The target is XisI, a protein from cyanobacteria. Its binding site combines a stretch of acidic, polar and nonpolar residues with a neighboring, partly hydrophobic patch.

Target sequence: MDSLERYKQIVMDLLNDYANIPIANEIDIHNEVLFDNTHNRYILLSLGWSKGQRIHHIVMHIDIIDGQVWIQANNTDRLIAEELVEIGIPAKDIVLGLQSPEVRPHTGYGDSHASQQHTPLSA

The starting design, a 91-residue minibinder: SIEKIEPGVYKVIAKDEKVKKALQLVLESKPNVFVAKKSEDTYLIIARTNEDMIKGLKQLYRLLSRYEDLEEEAIEVLKLTLEAIKEVKKQ

Co-folded model of the target and the binder:
């Protein structure tokens, strides 16, 4: 299994594992996964109704772009980036997409491959 | 402890593992709020605007408040986080 297929399986397993956690005391709320294996977009949603209020929000949003796993949103109590490293994804292949490009080099995780291929123009 | 050390920078010193996890979760969950680990027990919370700092501190508070079994240090961090939010709002 090449790196892309391994990363896809890791991400789908992670989202499915979270989606299978029961939501206590909320029988009208459920988790739903949306997997696009063509464009490598992986989303976990929480949706339903609670006490007359509409629930609809992203729980996790992970993309795979140019061989890197992008954490676009993490609204869980889990350290997703650290879990990915523990499973065996190198930190350089994990990008905190929710943080600005200026911050990413300082996080201990990777920067985008496009950013890594360019040297800033000096005046 | 939580204290402002310069504009847009708060220092958090804590040995409690739940506090440390909550700080790391702010980095993974709140846009425009950077959390830097400076040493084993020392973290910085960095944001460019007061609005983003308030969002980061509120996230820290929320994450800690979800634990059912906080030790004394983590309870103190919760209290100091609320005070820090008030301090940022006065700026």
């Amino acid at each position: 299994m090449d790196s892309l297929e391994r990363y896809k399986q890791i991400v789908m397993d992670l989202l499915n594992d979270y989606a299978n956690i029961p939501i206590a005391n909320e029988i009208d709320i459920h988790n739903e996964v949306l997997f696009d294996n063509t464009h490598n977009r992986y989303i976990l949603l929480s949706l339903g109704w609670s006490k007359g209020q509409r629930i609809h929000h992203i729980v996790m949003h992970i993309d795979i772009i140019d061989g890197q796993v992008w954490i676009q949103a993490n609204n869980t109590d889990r350290l997703i980036a650290e879990e990915l490293v523990e499973i065996g994804i190198p930190a350089k292949d994990i990008v905190l997409g929710l943080q600005s490009p200026e911050v990413r080099p300082h996080t201990g995780y990777g920067d985008s491959h496009a950013s890594q291929q360019h040297t800033p123009l000096s005046a | 402890s939580i204290e402002k050390i310069e504009p847009g920078v708060y220092k958090v010193i804590a040995k409690d593992e739940k506090v440390k996890k909550a700080l790391q979760l702010v980095l993974e969950s709140k846009p425009n709020v950077f959390v830097a680990k400076k040493s084993e027990d020392t973290y910085l919370i960095i944001a460019r605007t007061n609005e983003d700092m308030i969002k980061g501190l509120k996230q820290l508070y929320r994450l800690l408040s979800r634990y059912e079994d906080l030790e004394e240090e983590a309870i103190e961090v919760l209290k100091l986080t609320l005070e820090a939010i008030k301090e940022v709002k006065k700026q």

All structures and binding changes here are computed, not measured. Each candidate makes one or more swaps in the template, the best design so far, and is compared with it.

Is Pro31→Met + Phe34→Trp expected to increase the binder's affinity for the target?

No; a large decrease is expected. In the template, loop residue Pro31 grazes target Leu98 and Gln99, while strand residue Phe34 rests against target Val103, His106 and Thr107. The candidate cannot be placed reliably. Losing proline's rigidity or crowding the patch with a larger ring could be responsible.

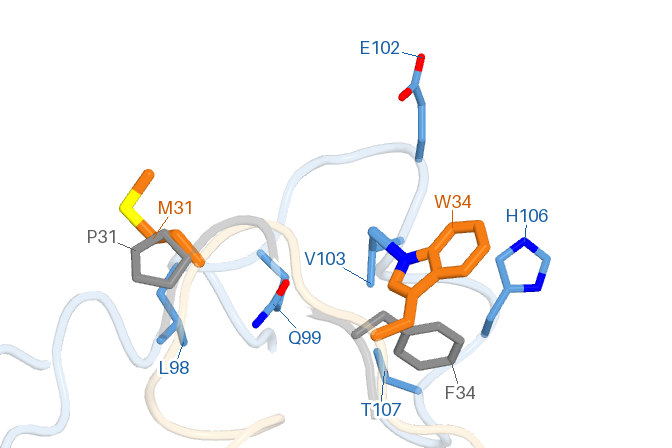
Phe34→Trp and Pro31→Met, with old side chains in gray, new ones in orange, and target residues including Gln99, Val103 and His106 in blue. Here and below, any dashes link polar atoms that lie close in one sampled model; some don't hold up in repeat predictions, and the text doesn't count them.

Should Glu28→Tyr go into the affinity-maturation round?

No; it seems to undermine predicted binding severely. Glu28, on the binder's first helix, lies against target Leu79 and Ala81 and hydrogen-bonds to Asn74 and the backbone of Ile80 and Ala81. Tyrosine yields no dependable complex, probably because its bulky ring cannot reproduce that close polar fit.

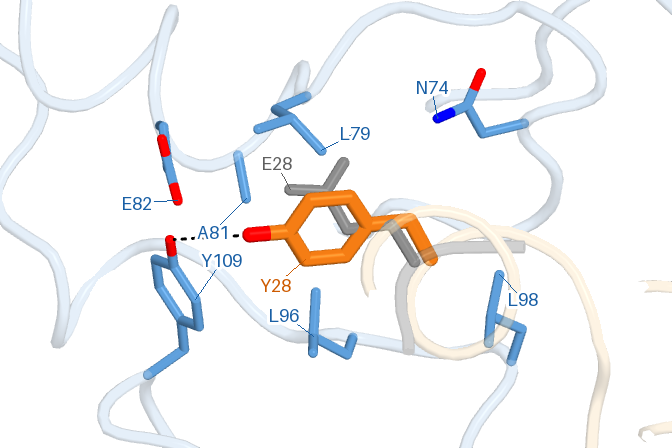
Glu28→Tyr beside target Asn74, Leu79, Ala81 and Glu82.

So if I introduce Leu25→Arg + Thr49→Asn, does binding go down?

Yes, predicted binding drops sharply. Leu25, on the first helix, sits against target Asp77, Arg78 and Leu79, whereas loop residue Thr49 makes no lasting contact. The new arginine might be repelled by target Arg78, but its position is uncertain and neither swap is tested alone.

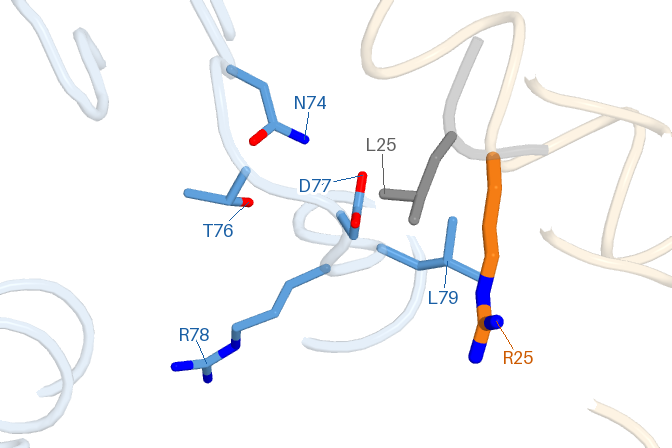
Leu25→Arg beside target Asp77, Arg78 and Leu79.

Is Val26→Ser + Asn32→His expected to raise affinity?

No; a steep fall is expected. Binder Val26 only brushes target Gln99, and loop residue Asn32 bonds to it through the backbone. These contacts do not explain the loss, and the candidate has no trustworthy placement. Serine may destabilize the first helix, or histidine may reshape the loop.

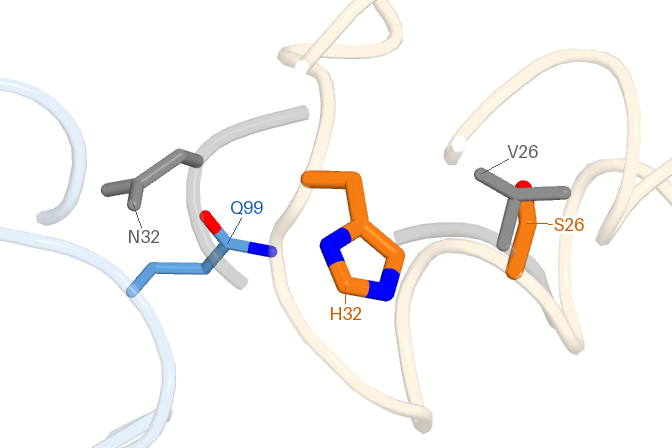
Asn32→His and Val26→Ser laid onto the template's pose, near target Gln99.

Should Ser29→Leu + Pro31→Val be carried forward?

No; modelled binding is much weaker. Ser29, ending the first helix, lightly touches target Asn74 and Leu98, and binder Pro31 is similarly peripheral. No clear binding arrangement emerges, so perhaps this turn lacks room for leucine or depends on proline.

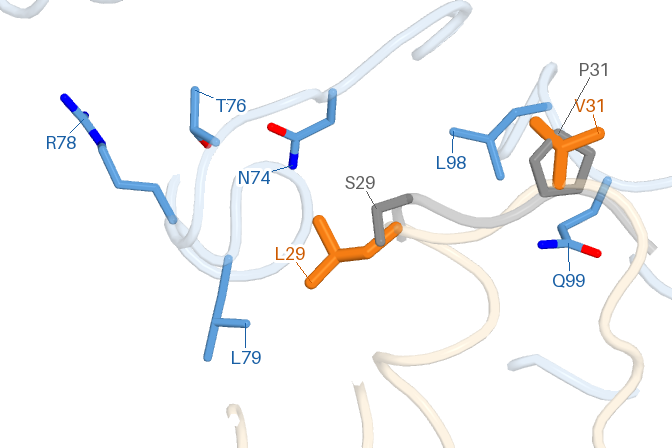
Ser29→Leu and Pro31→Val near target Asn74, Leu98 and Gln99.

If I introduce Pro31→His alone, does binding go down?

Yes, it drops in the prediction. Proline's light touch on target Leu98 and Gln99 gives way to an uncertain complex. Every candidate replacing Pro31 loses ground, suggesting that its ring holds the binder's loop in shape for the nearby backbone bonds to target Gln99.

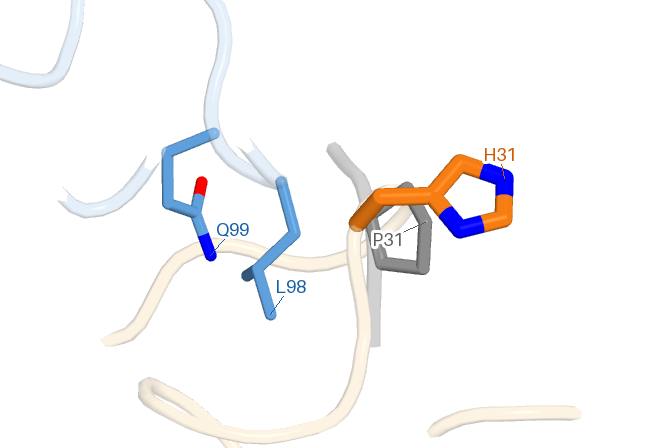
Pro31→His near target Leu98 and Gln99.

Is Gln24→Arg expected to increase affinity?

Yes, a large increase is expected, and this candidate becomes the template. Gln24, on the first helix, leans on target Leu79. Arginine keeps that contact and adds a salt bridge to target Glu82, the likely source of the gain. Binder Pro31 also settles against target Leu98, while binder Glu28 bonds to the backbone of Glu82, though close to its like charge.

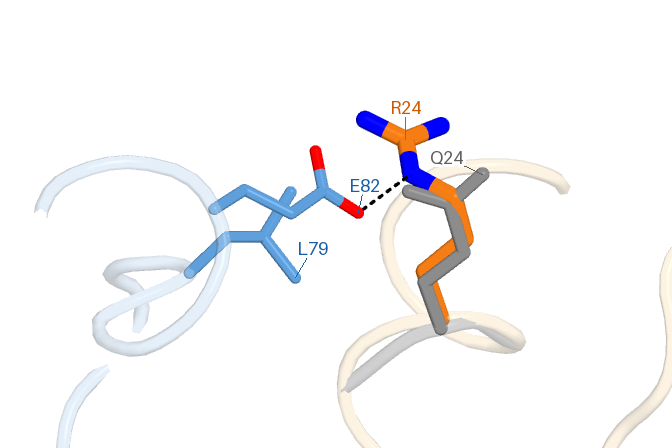
Gln24→Arg with target Leu79 and Glu82.

Should Leu25→Gln + Gln59→Lys go into the maturation round?

Yes; the pair seems to boost predicted binding, and both swaps join the template. Gln25 retains leucine's contacts with target Asp77 and Leu79, loses Arg78, and hydrogen-bonds to the Asp77 backbone. Position 59 on the second helix, previously without a steady partner, now forms a salt bridge with Asp77. Either could help by satisfying this acidic loop's polar groups.

Binder Leu63 and Arg66 also engage Asp77, while binder Lys21 loses its bond to that residue's backbone. Binder Glu28 now bonds to target Asn74 through its backbone instead of its side chain.

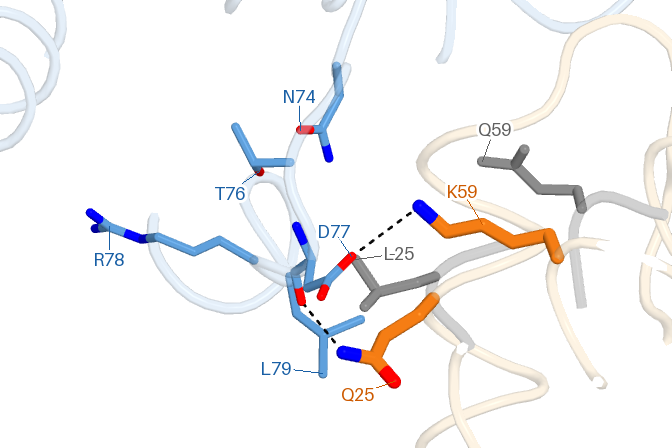
Leu25→Gln and Gln59→Lys around target Thr76, Asp77 and Leu79.

So if I introduce Leu27→Trp + Leu63→His, does binding go down?

Yes, modelled binding falls steeply. Leu27, on the first helix, nestles against target Leu96 and Gln99, and binder Leu63 touches target Asp77. The candidate finds no reliable fit. Tryptophan may be too large, although histidine could also disturb the second helix.

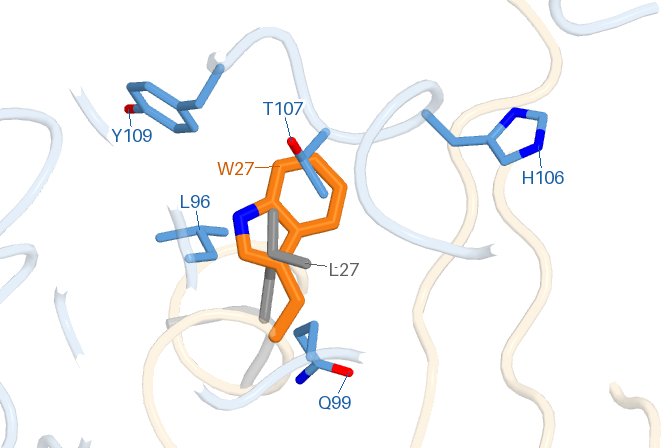
Leu27→Trp among target Leu96, Gln99, Thr107 and Tyr109.

Is Glu28→Asn + Lys59→Glu expected to improve affinity?

No; a large decrease is expected, and the binder's placement becomes doubtful. Asparagine may be too short to reach the target backbone at Ile80, Ala81 and Glu82 as Glu28 does. Glutamate at binder position 59 would also turn attraction to target Asp77 into repulsion.

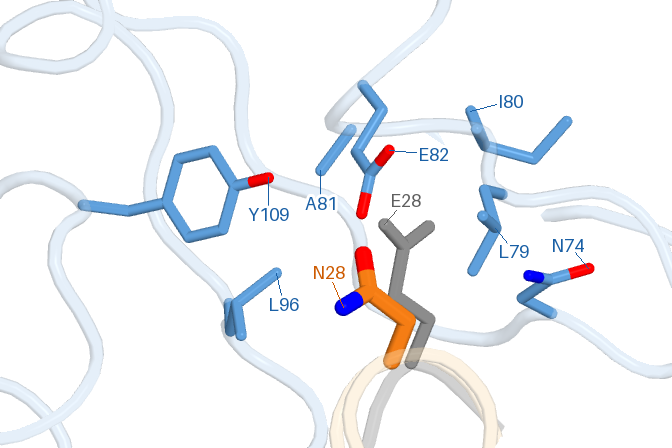
Glu28→Asn beside target Asn74, Ile80, Ala81 and Glu82.

Should Lys21→Tyr + Leu27→Phe be kept?

No; predicted binding suffers badly. Tyr21, on the first helix, touches target Leu79 as lysine does. Phe27 keeps leucine's contacts and adds target Val103 and Thr107, while binder Phe34 loses Thr107 and binder Arg62 gains a salt bridge to target Asp77. The phenylalanines may compete for space, but the contacts do not readily explain so large a loss.

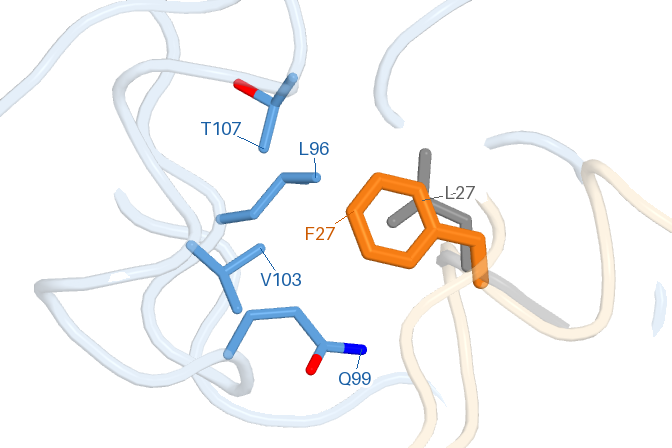
Leu27→Phe with target Leu96, Gln99, Val103 and Thr107.

If I introduce Arg24→Ile + Gln25→Met, does binding go down?

Yes, it is predicted to drop heavily, with no convincing complex. These nonpolar side chains cannot supply Arg24's salt bridge to target Glu82 or Gln25's hydrogen bond to the target's Asp77 backbone. Either loss could matter.

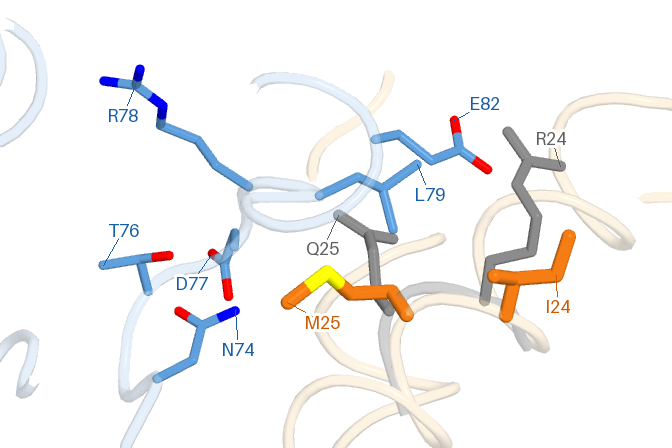
Gln25→Met and Arg24→Ile near target Asp77, Leu79 and Glu82.

Is Leu27→Gly + Phe34→Ile expected to increase affinity?

No; much lower affinity is expected, and the bound arrangement is unresolved. Glycine removes the side chain covering target Leu96 and may loosen the helix. Isoleucine lacks the flat ring that meets target Val103, His106 and Thr107.

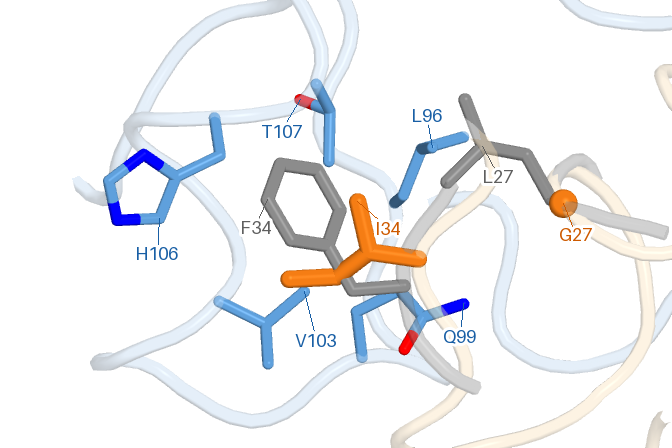
Phe34→Ile and Leu27→Gly near target Leu96, Val103, His106 and Thr107.

Should Leu27→Asn + Arg48→His go into the maturation round?

No; the pair seems to weaken modelled binding greatly. Asparagine is a poor partner for hydrophobic target Leu96, and histidine probably forfeits the salt bridge from the binder's loop residue Arg48 to target Glu102. Without a dependable structure, both explanations remain inferences.

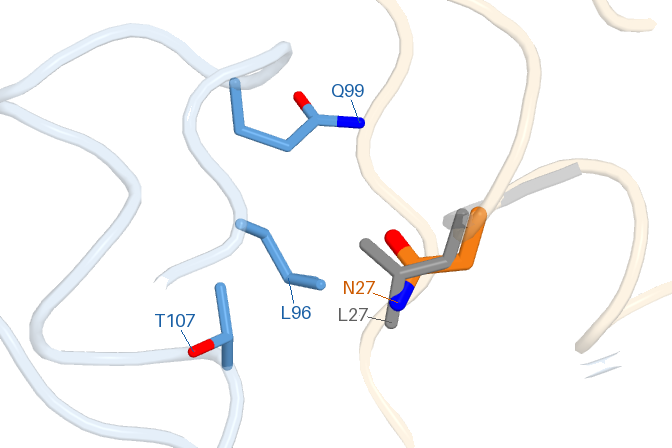
Leu27→Asn near target Leu96, Gln99 and Thr107.

So if I introduce Leu27→Gln alone, does binding go down?

Yes, computed binding drops sharply. The backbone hydrogen bond to target Gln99 survives, but packing against Leu96 and Gln99 disappears. This isolated swap suggests that leucine's hydrophobic fit matters in its own right.

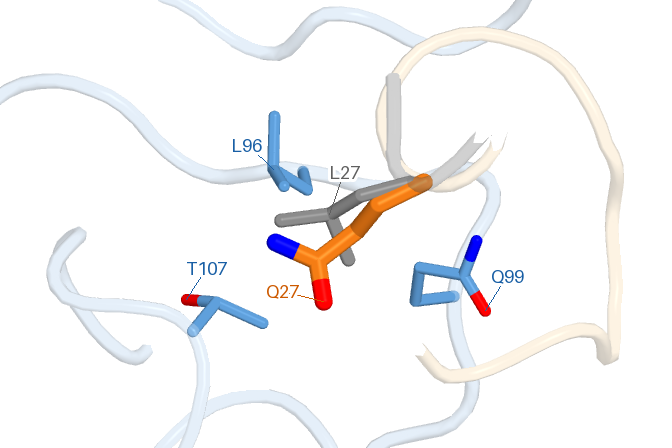
Leu27→Gln near target Leu96, Gln99 and Thr107.

Is Glu28→Gln + Arg66→Lys expected to increase affinity?

Yes, an increase is expected, and both swaps are kept. Gln28 preserves the bonds to the target backbone at Ile80 and Ala81, and bonds to the side chain of Glu82 instead of its backbone. Lys66 maintains arginine's salt bridge to target Asp77, which binder Arg62 now joins, and binder Ser29 settles against target Asn74. Relief of repulsion at Glu82 is a plausible cause, though neither swap is isolated.

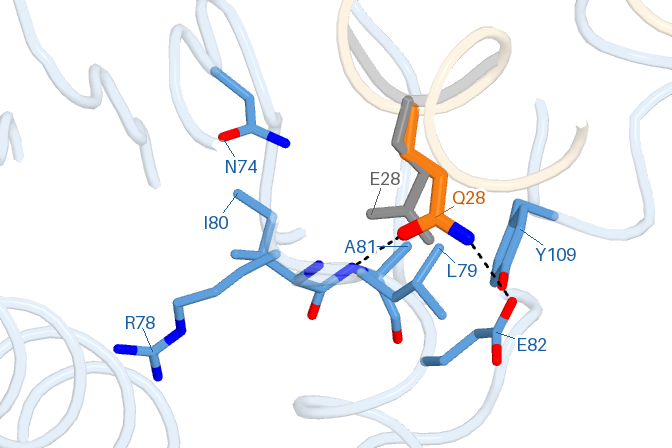
Glu28→Gln beside target Asn74, Ile80, Ala81 and Glu82.

Which design comes out best overall?

It carries Gln24→Arg + Leu25→Gln + Glu28→Gln + Gln59→Lys + Arg66→Lys. It is predicted to bind far better than the start, with a confidently modelled interface.

Final sequence: SIEKIEPGVYKVIAKDEKVKKALRQVLQSKPNVFVAKKSEDTYLIIARTNEDMIKGLKKLYRLLSKYEDLEEEAIEVLKLTLEAIKEVKKQ

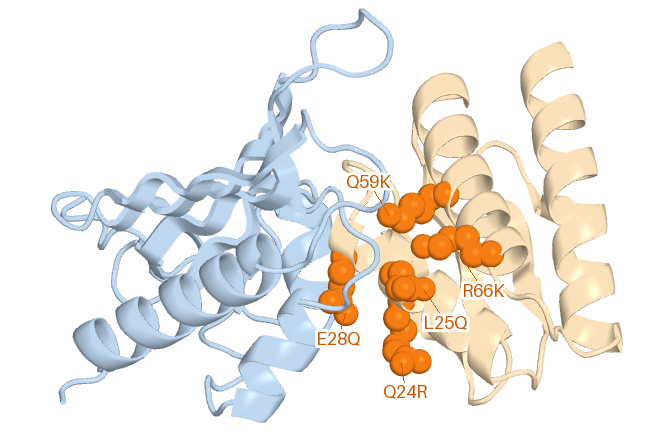
The whole final complex, with the target pale blue, the binder pale orange and side chains that differ from the start as orange spheres.

What does this target want from a binder?

The predictions favor a first helix that lies against target Leu79 and offers long polar side chains: arginine at 24 for target Glu82, glutamine at 25 for the Asp77 backbone, and neutral glutamine at 28 for the Ile80 and Ala81 backbone. They also favor positive charges at binder positions 59, 62 and 66 around target Asp77, and at 48 near target Glu102, though these are not tested individually.

On the hydrophobic patch, the favored design keeps Leu27 against target Leu96 and Phe34 against target Val103, His106 and Thr107. It also keeps Pro31 in the loop whose backbone bonds to target Gln99.

The clearest things to avoid are glutamine at binder position 27, tyrosine at 28 and replacing Pro31. Paired swaps also argue, less directly, against aromatic rings at 27, nonpolar residues at 24 and 25, and negative charge facing target Asp77.